Mutating a minibinder against a TetR family regulator

The target is a TetR family transcriptional regulator from an unclassified Microbacterium.

Target sequence: MLTSNIVMPMGVVNGSARREQTRLTRRRILDAATAEFVSKGYHGATITAIARRAEVAPQTVYFVFHNKPELISAVIDDAVLGVDATPPEASAWWEEMRAAATAADALVAFVQGAAPLLERAAFVSVVLKAGSLADTEVQAIQDKHDRMQEAGYRQVIDTVAAKGPLRADLTPATATDALLLLCGDSTYVQLRHDRQWTQAQIVAFLTRVVVDSLLDDPSR

Starting binder: SKLFSGENNEERVLDFLDFMFEHIYESIKEGDSERTILDTFSDFVQLVKEESDFTKEDIKKRLLKYEKKNNVPDDEAKRMLDIFDRI

This is the structural model for those sequences.
């Protein structure tokens, strides 16, 4: 026992166990950060309050995420990827959209698939936008999020256009702008939070508006 | 307060302050925005004031001691003190 016998060293080092501890700590911090950002806004949320909610030391939060701008960036990335850490383009609903027989069916699949993503991410994205007004570091994070969302919605428009013609007065670029407005973070938050619509109500409405706005003749 | 409880309360506070100062200096080196640096510094200072008997003046004394011990260049030390005075 005392012969330096490694009488079962505490926590026999196991790559799986260490990776799981790190993942669980990161999960606690991200969940706590989401709650603080949503309830207090960007500037009202503090790393020490987030650490307290996550039941970790403040040093741990700073070590993992560096600062508050990088923390909210990670919160948004986590919300976009979801529980299974799946990029939207690798999701089952993206494949359904891509495989749809018509442009209208592709847009329906998109709205239905994007709604759970927006439910997870739209509110924190609006918080990020508000925080960007007075902080250039936060503005840079907002710009990155905007570019990524625009690129993803452009892929949606290109997929839809390959299945049937867009309205004659639209280009792929202006159709992407319309989709970013109609299925954007702010629109979702306004309907979901300000007007208290259910996700099902939002999906039904946006599906109709998006199809009507982007396609001249859905029968084609 | 669980962060600074126990027999060595003052030593624990001083160790935390040194961590805080090191982090803020790294934040400046990384090019973090002034707003982010102020937010971070204010957050740490508020935590210390809530969890201990240290005053802002006590924290300033430790900052000056940290800067001397670590041979912080005069221009960097001045910038840090200017930021600290704004909190």
């Amino acid at each position: 026992m005392l012969t330096s016998n490694i009488v079962m060293p505490m926590g026999v080092v196991n790559g799986s166990a260490r990776r799981e501890q790190t993942r669980l700590t990161r999960r606690r911090i991200l969940d706590a950060a989401t709650a603080e950002f949503v309830s207090k806004g960007y500037h009202g949320a503090t790393i020490t309050a987030i650490a307290r909610r996550a039941e970790v030391a403040p040093q741990t939060v700073y070590f993992v995420f560096h600062n508050k701008p990088e923390l909210i960036s990670a919160v948004i990335d986590d919300a976009v990827l979801g529980v299974d850490a799946t990029p939207p383009e690798a999701s089952a609903w993206w494949e359904e959209m891509r495989a749809a027989a018509t442009a209208a069916d592709a847009l329906v699949a998109f709205v239905q698939g994007a709604a759970p993503l927006l439910e997870r991410a739209a509110f924190v994205s609006v918080v990020l936008k508000a925080g960007s007004l007075a902080d250039t570091e936060v503005q840079a994070i907002q710009d990155k999020h905007d570019r990524m969302q625009e690129a993803g919605y452009r892929q949606v428009i290109d997929t839809v256009a390959a299945k049937g013609p867009l309205r004659a007065d639209l280009t792929p670029a202006t159709a992407t702008d319309a989709l970013l407005l109609l299925c954007g973070d702010s629109t979702y938050v306004q309907l979901r939070h300000d007007r208290q619509w259910t996700q099902a109500q939002i999906v039904a409405f946006l599906t109709r508006v998006v199809v009507d706005s982007l396609l001249d003749d859905p029968s084609r | 307060s669980k962060l600074f409880s126990g027999e060595n309360n003052e030593e624990r506070v001083l160790d935390f302050l040194d961590f805080m100062f090191e982090h803020i200096y790294e934040s400046i080196k990384e090019g973090d925005s002034e707003r982010t640096i102020l937010d971070t510094f204010s957050d740490f200072v508020q935590l210390v004031k809530e969890e201990s008997d240290f005053t802002k003046e006590d924290i300033k004394k430790r900052l000056l001691k940290y800067e001397k011990k670590n041979n912080v260049p005069d221009d960097e030390a001045k910038r840090m003190l200017d930021i600290f005075d704004r909190i």

All structures and effects on binding described here come from computation, not from measurement.

Problem: The starting binder is the first template, the design each mutant must beat. Its Phe16, in helix 1, rests against target Gln59. What does p.Phe16Tyr do?

Solution: Predicted binding is greatly reduced, and the mutant cannot be placed reliably on the target. The added hydroxyl may be hard to accommodate here.

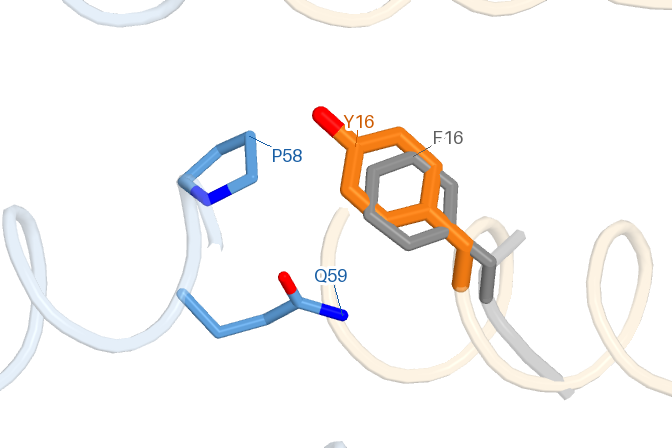
Mutation p.Phe16Tyr near target Pro58 and Gln59, with the old side chain gray, the new one orange and target residues blue. Each close-up shows one of several predicted models, with close polar atoms joined by dashes; the text goes by what most predictions agree on, which may be fewer bonds.

Problem: Binder Glu51, in helix 2, grazes target Arg52. How does p.Glu51Leu fare?

Solution: It scores far below the template. Leucine makes no lasting contact, although binder Glu50 now pairs with Arg52 and binder Glu30 hydrogen-bonds to target His66. Losing a negative charge near arginine may matter, but the contacts do not explain so large a drop.

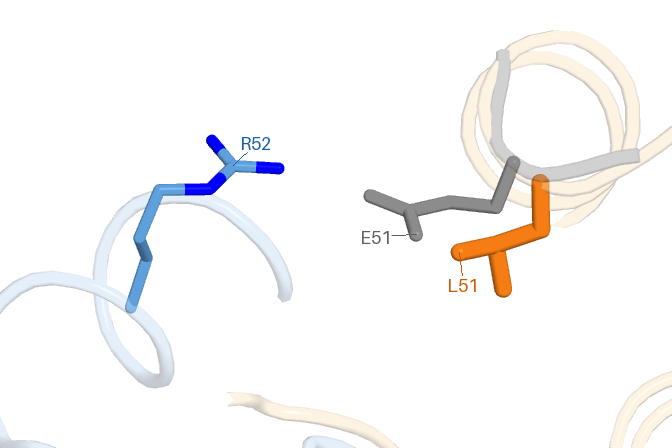
Mutation p.Glu51Leu beside target Arg52.

Problem: Binder Asp43, in helix 2, hydrogen-bonds to the target's Ile47 and Thr48 backbone and to Thr48 and Tyr62. What follows from p.Asp43Ser?

Solution: The mutant badly underperforms in silico. The binder sits differently, and Ser43 loses its hold on the target. Short, neutral serine probably cannot replace a carboxylate that accepts hydrogen bonds from backbone amides.

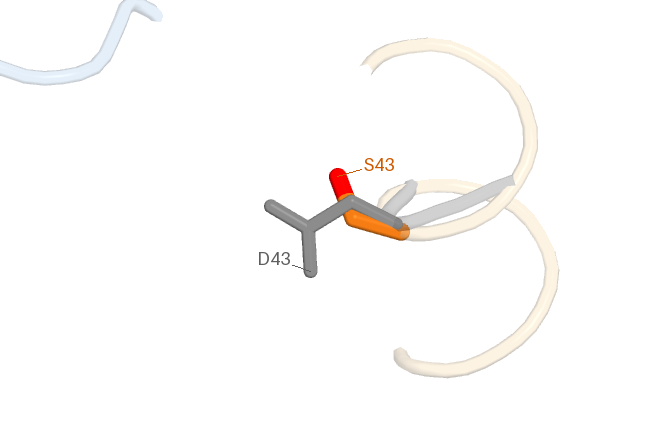
Mutation p.Asp43Ser, with the template superimposed on the mutant's pose.

Problem: Binder Phe19, in helix 1, lies against target Gln59. What about p.Phe19Trp?

Solution: This mutant outperforms the template in silico and replaces it. Trp19 reaches target Tyr62 as well as Gln59, so the larger ring probably covers more surface. Binder Glu51 gains a salt bridge to target Arg52, while hydrogen bonds from binder His23 to the target's His66 backbone and from binder Asp43 to Tyr62 disappear.

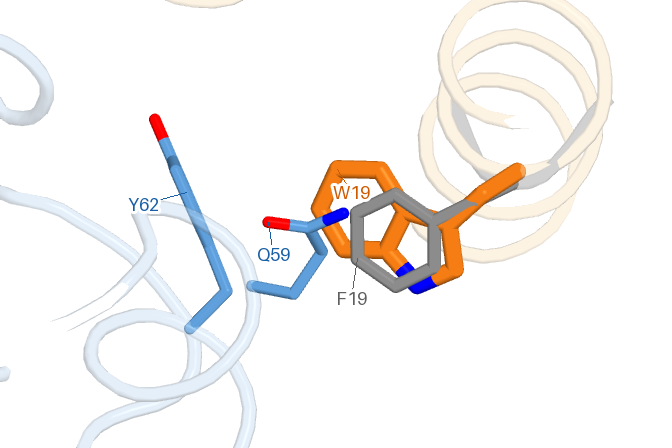
Mutation p.Phe19Trp with target Gln59 and Tyr62.

Problem: Binder His23, in helix 1, leans on target Tyr62. How does p.His23Phe compare?

Solution: It is expected to be a much weaker binder, and no dependable binding arrangement emerges. The site may prefer a smaller, polar ring.

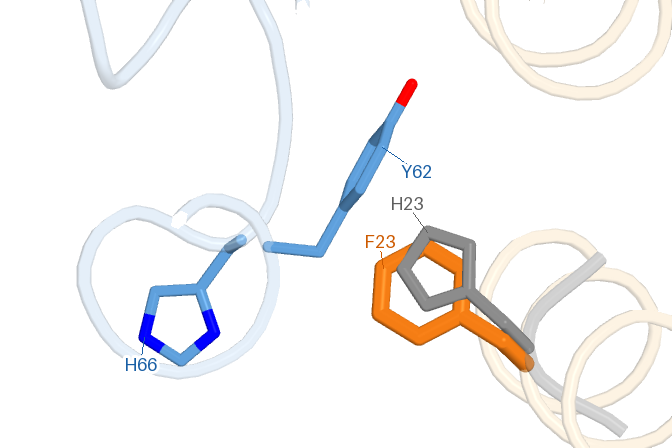
Mutation p.His23Phe near target Tyr62 and His66.

Problem: Binder Arg35, in helix 2, touches target Asp135. What is the effect of p.Arg35Ala?

Solution: Predicted binding improves, making this the new template. Ala35 still touches Asp135, and binder Asp39 gains a salt bridge to target Lys68. Removing the long, positive side chain may free Asp39 to pair with that lysine.

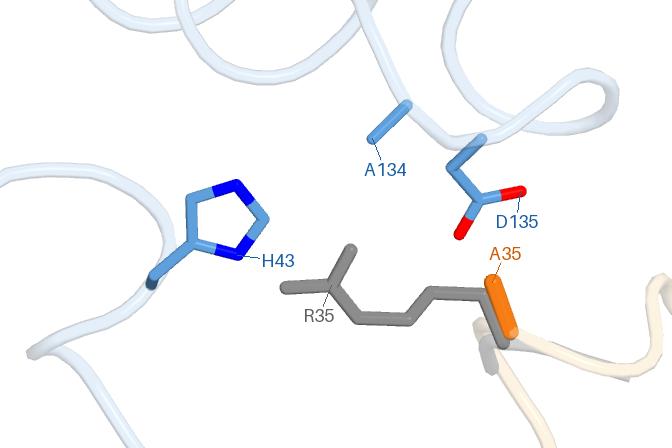
Mutation p.Arg35Ala with target His43, Ala134 and Asp135.

Problem: With Ala35 in place, binder His23 still meets target Tyr62. What does p.His23Phe do in this setting?

Solution: Again it scores far below the template. Phe23 keeps the Tyr62 contact, and binder Asp43 regains its hydrogen bond to Tyr62 but leaves target Thr46. Hydrogen bonds from binder Glu30 to target His66 and binder Asp32 to target Asn67 vanish. Phenylalanine may unsettle this polar neighborhood.

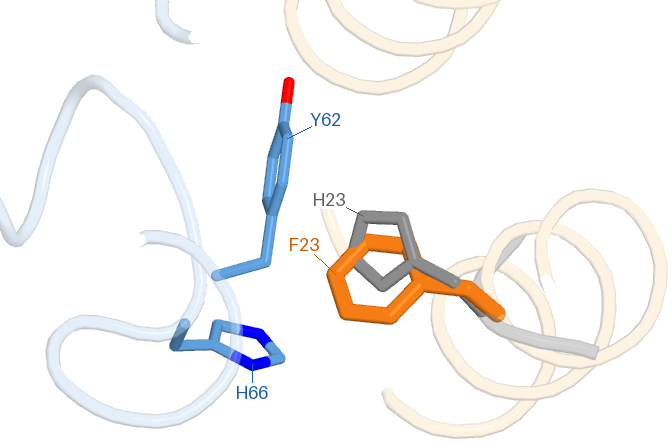
Mutation p.His23Phe in the Ala35 background, near target Tyr62 and His66.

Problem: Binder Phe16 contacts target Gln59, while binder Asp43 touches target Thr46 and hydrogen-bonds to Ile47 and Thr48. What happens with p.Phe16Gln and p.Asp43Leu together?

Solution: Predicted binding falls sharply, with no trustworthy placement. Glutamine gives up the aromatic ring and leucine the hydrogen bonds. Either could be responsible, since both positions have proved sensitive alone.

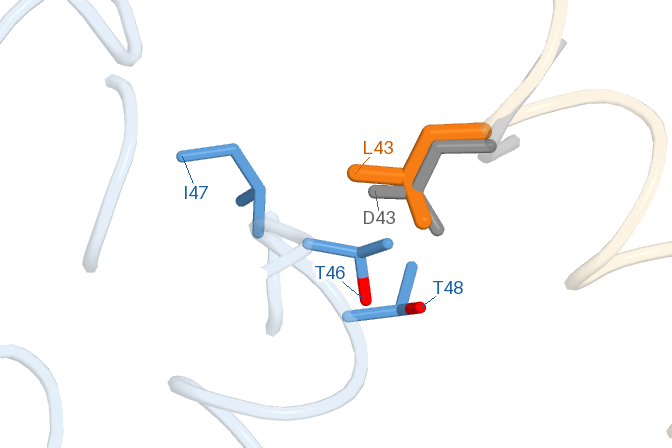
Mutation p.Asp43Leu, overlaid on the template's pose, with target Thr46, Ile47 and Thr48.

Problem: Binder Asp32, in a loop, hydrogen-bonds to target His66 and Asn67 and sits against the similarly charged Glu137. Binder Asp39, in helix 2, pairs with target Lys68. How do p.Asp32Glu and p.Asp39Ser fare together?

Solution: The mutant underperforms heavily in silico, and its position is uncertain. Serine cannot form the salt bridge, and glutamate may push its charge closer to Glu137, but these effects cannot be separated.

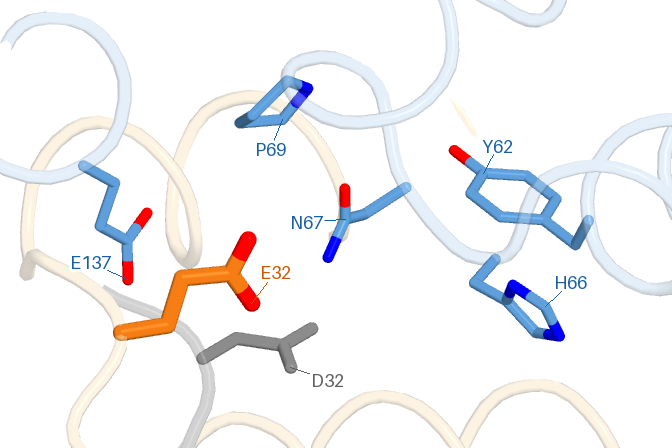
Mutation p.Asp32Glu among target Tyr62, His66, Asn67, Pro69 and Glu137.

Problem: Binder Phe21, in helix 1, has no regular contact with the target. What does p.Phe21Met do?

Solution: Predicted binding is essentially unchanged, and the template stays. Methionine also remains off the interface, which probably explains the tolerance.

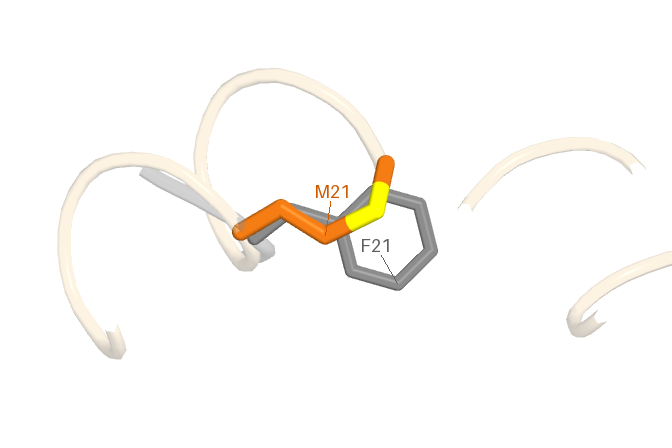
Mutation p.Phe21Met, with no target residue close enough to show.

Problem: Binder Leu47, in helix 2, rests on target Thr48. What about p.Leu47Phe?

Solution: It scores about level with the template and is not kept. Phe47 adds contact with target Pro58 while binder Leu3 loses it, so the changes may cancel.

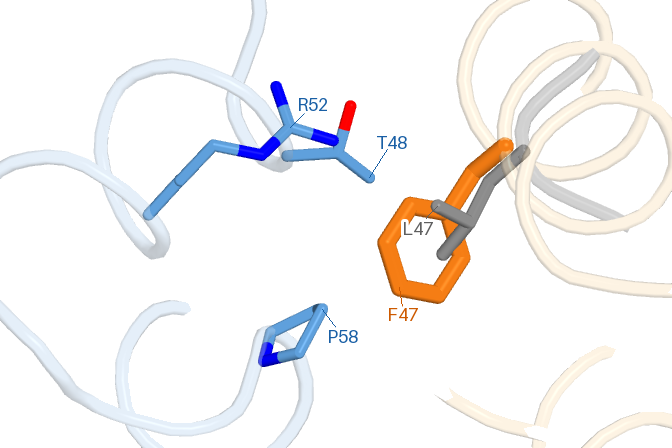
Mutation p.Leu47Phe near target Thr48, Arg52 and Pro58.

Problem: Binder Glu30, in helix 1, hydrogen-bonds to target His66. How does p.Glu30Thr compare?

Solution: The mutant is expected to bind about as well, and Glu30 stays. The shorter threonine only brushes His66, suggesting that the hydrogen bond contributes little.

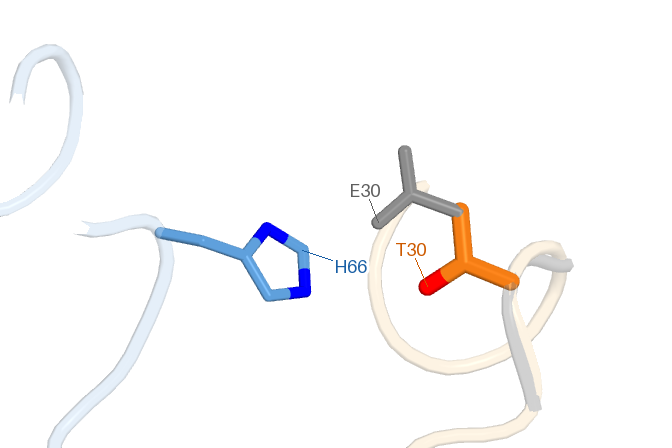
Mutation p.Glu30Thr beside target His66.

Problem: Binder Asp39 forms a salt bridge with target Lys68. What follows from p.Asp39Trp alone?

Solution: A much weaker binder is predicted. Trp39 lies against target His43 and Lys68, but this packing apparently cannot replace the charge pair. Loss of that pair could also contribute to the earlier Ser39 result.

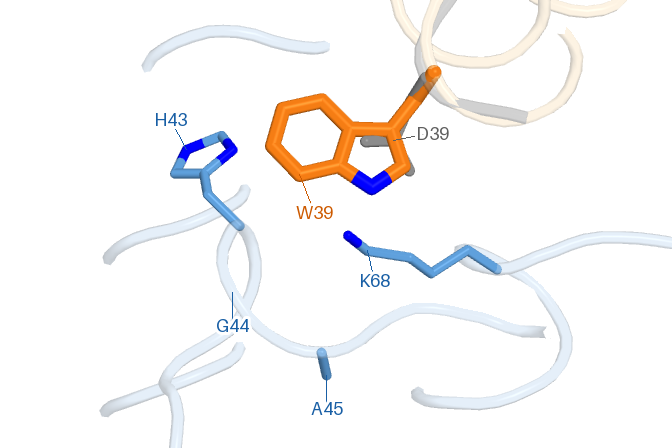
Mutation p.Asp39Trp with target His43, Gly44, Ala45 and Lys68.

Problem: Binder Asp32 hydrogen-bonds to target His66 and Asn67 beside Glu137, and binder Phe44, in helix 2, just reaches target Thr48. What do p.Asp32Ser and p.Phe44Leu do together?

Solution: The mutant scores above the template and takes its place. Ser32 merely skims Asn67 and Glu137, Leu44 settles against target Tyr62, and binder Thr36 loses contact with Asn67. Less repulsion from Glu137, a better fit at Tyr62, or both may account for the gain.

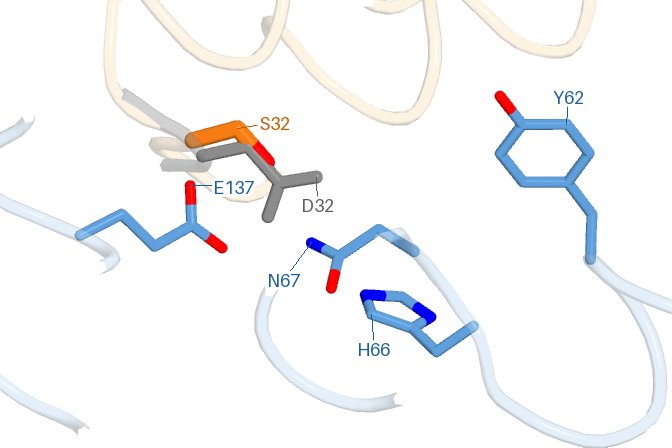
Mutation p.Asp32Ser near target Tyr62, His66, Asn67 and Glu137.

Problem: Binder Thr36, in helix 2, nestles against target Pro69 and Glu137 and hydrogen-bonds to Asp135 through side chain and backbone. What is the effect of p.Thr36Lys?

Solution: Predicted binding is severely reduced, and no convincing complex forms. Despite the nearby acids, lysine is probably too long for the space threonine fills.

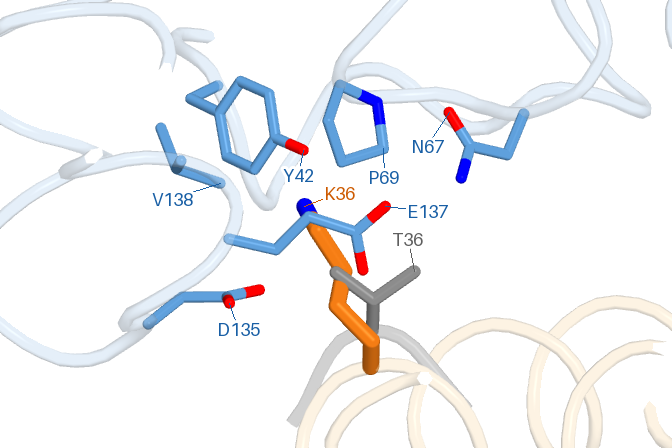
Mutation p.Thr36Lys, overlaid on the template's pose, among target Tyr42, Asn67, Pro69, Asp135, Glu137 and Val138.

The best design carries p.Phe19Trp, p.Asp32Ser, p.Arg35Ala and p.Phe44Leu. It far outperforms the starting binder in silico, and its interface is predicted with confidence.

Final binder: SKLFSGENNEERVLDFLDWMFEHIYESIKEGSSEATILDTFSDLVQLVKEESDFTKEDIKKRLLKYEKKNNVPDDEAKRMLDIFDRI

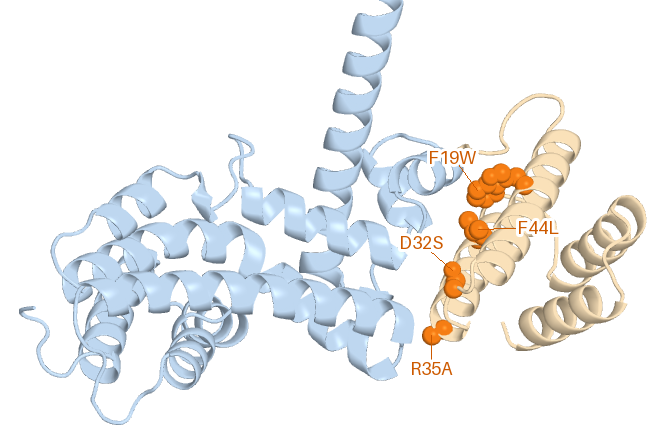
The final complex, with the target pale blue, the binder pale orange and side chains that differ from the start as orange spheres.

Against target Gln59 and Tyr62, the predictions favor rings on binder helix 1: phenylalanine at 16, tryptophan at 19 and histidine at 23. On helix 2, they favor aspartate at 43 for the target's Ile47 and Thr48 backbone, aspartate at 39 for target Lys68, and small residues, Ala35 and Thr36, beside target Asp135. Binder Ser33 and Thr40, never varied, also contact the target, at Asp135 and Glu137 and at Tyr62, respectively. Neutral Ser32 and aliphatic Leu44 are favored as a pair.

Binder positions 21, 30 and 47 tolerate the replacements tried. The predictions argue against tyrosine at 16, phenylalanine at 23, lysine at 36, and giving up the acids at 39, 43 or 51.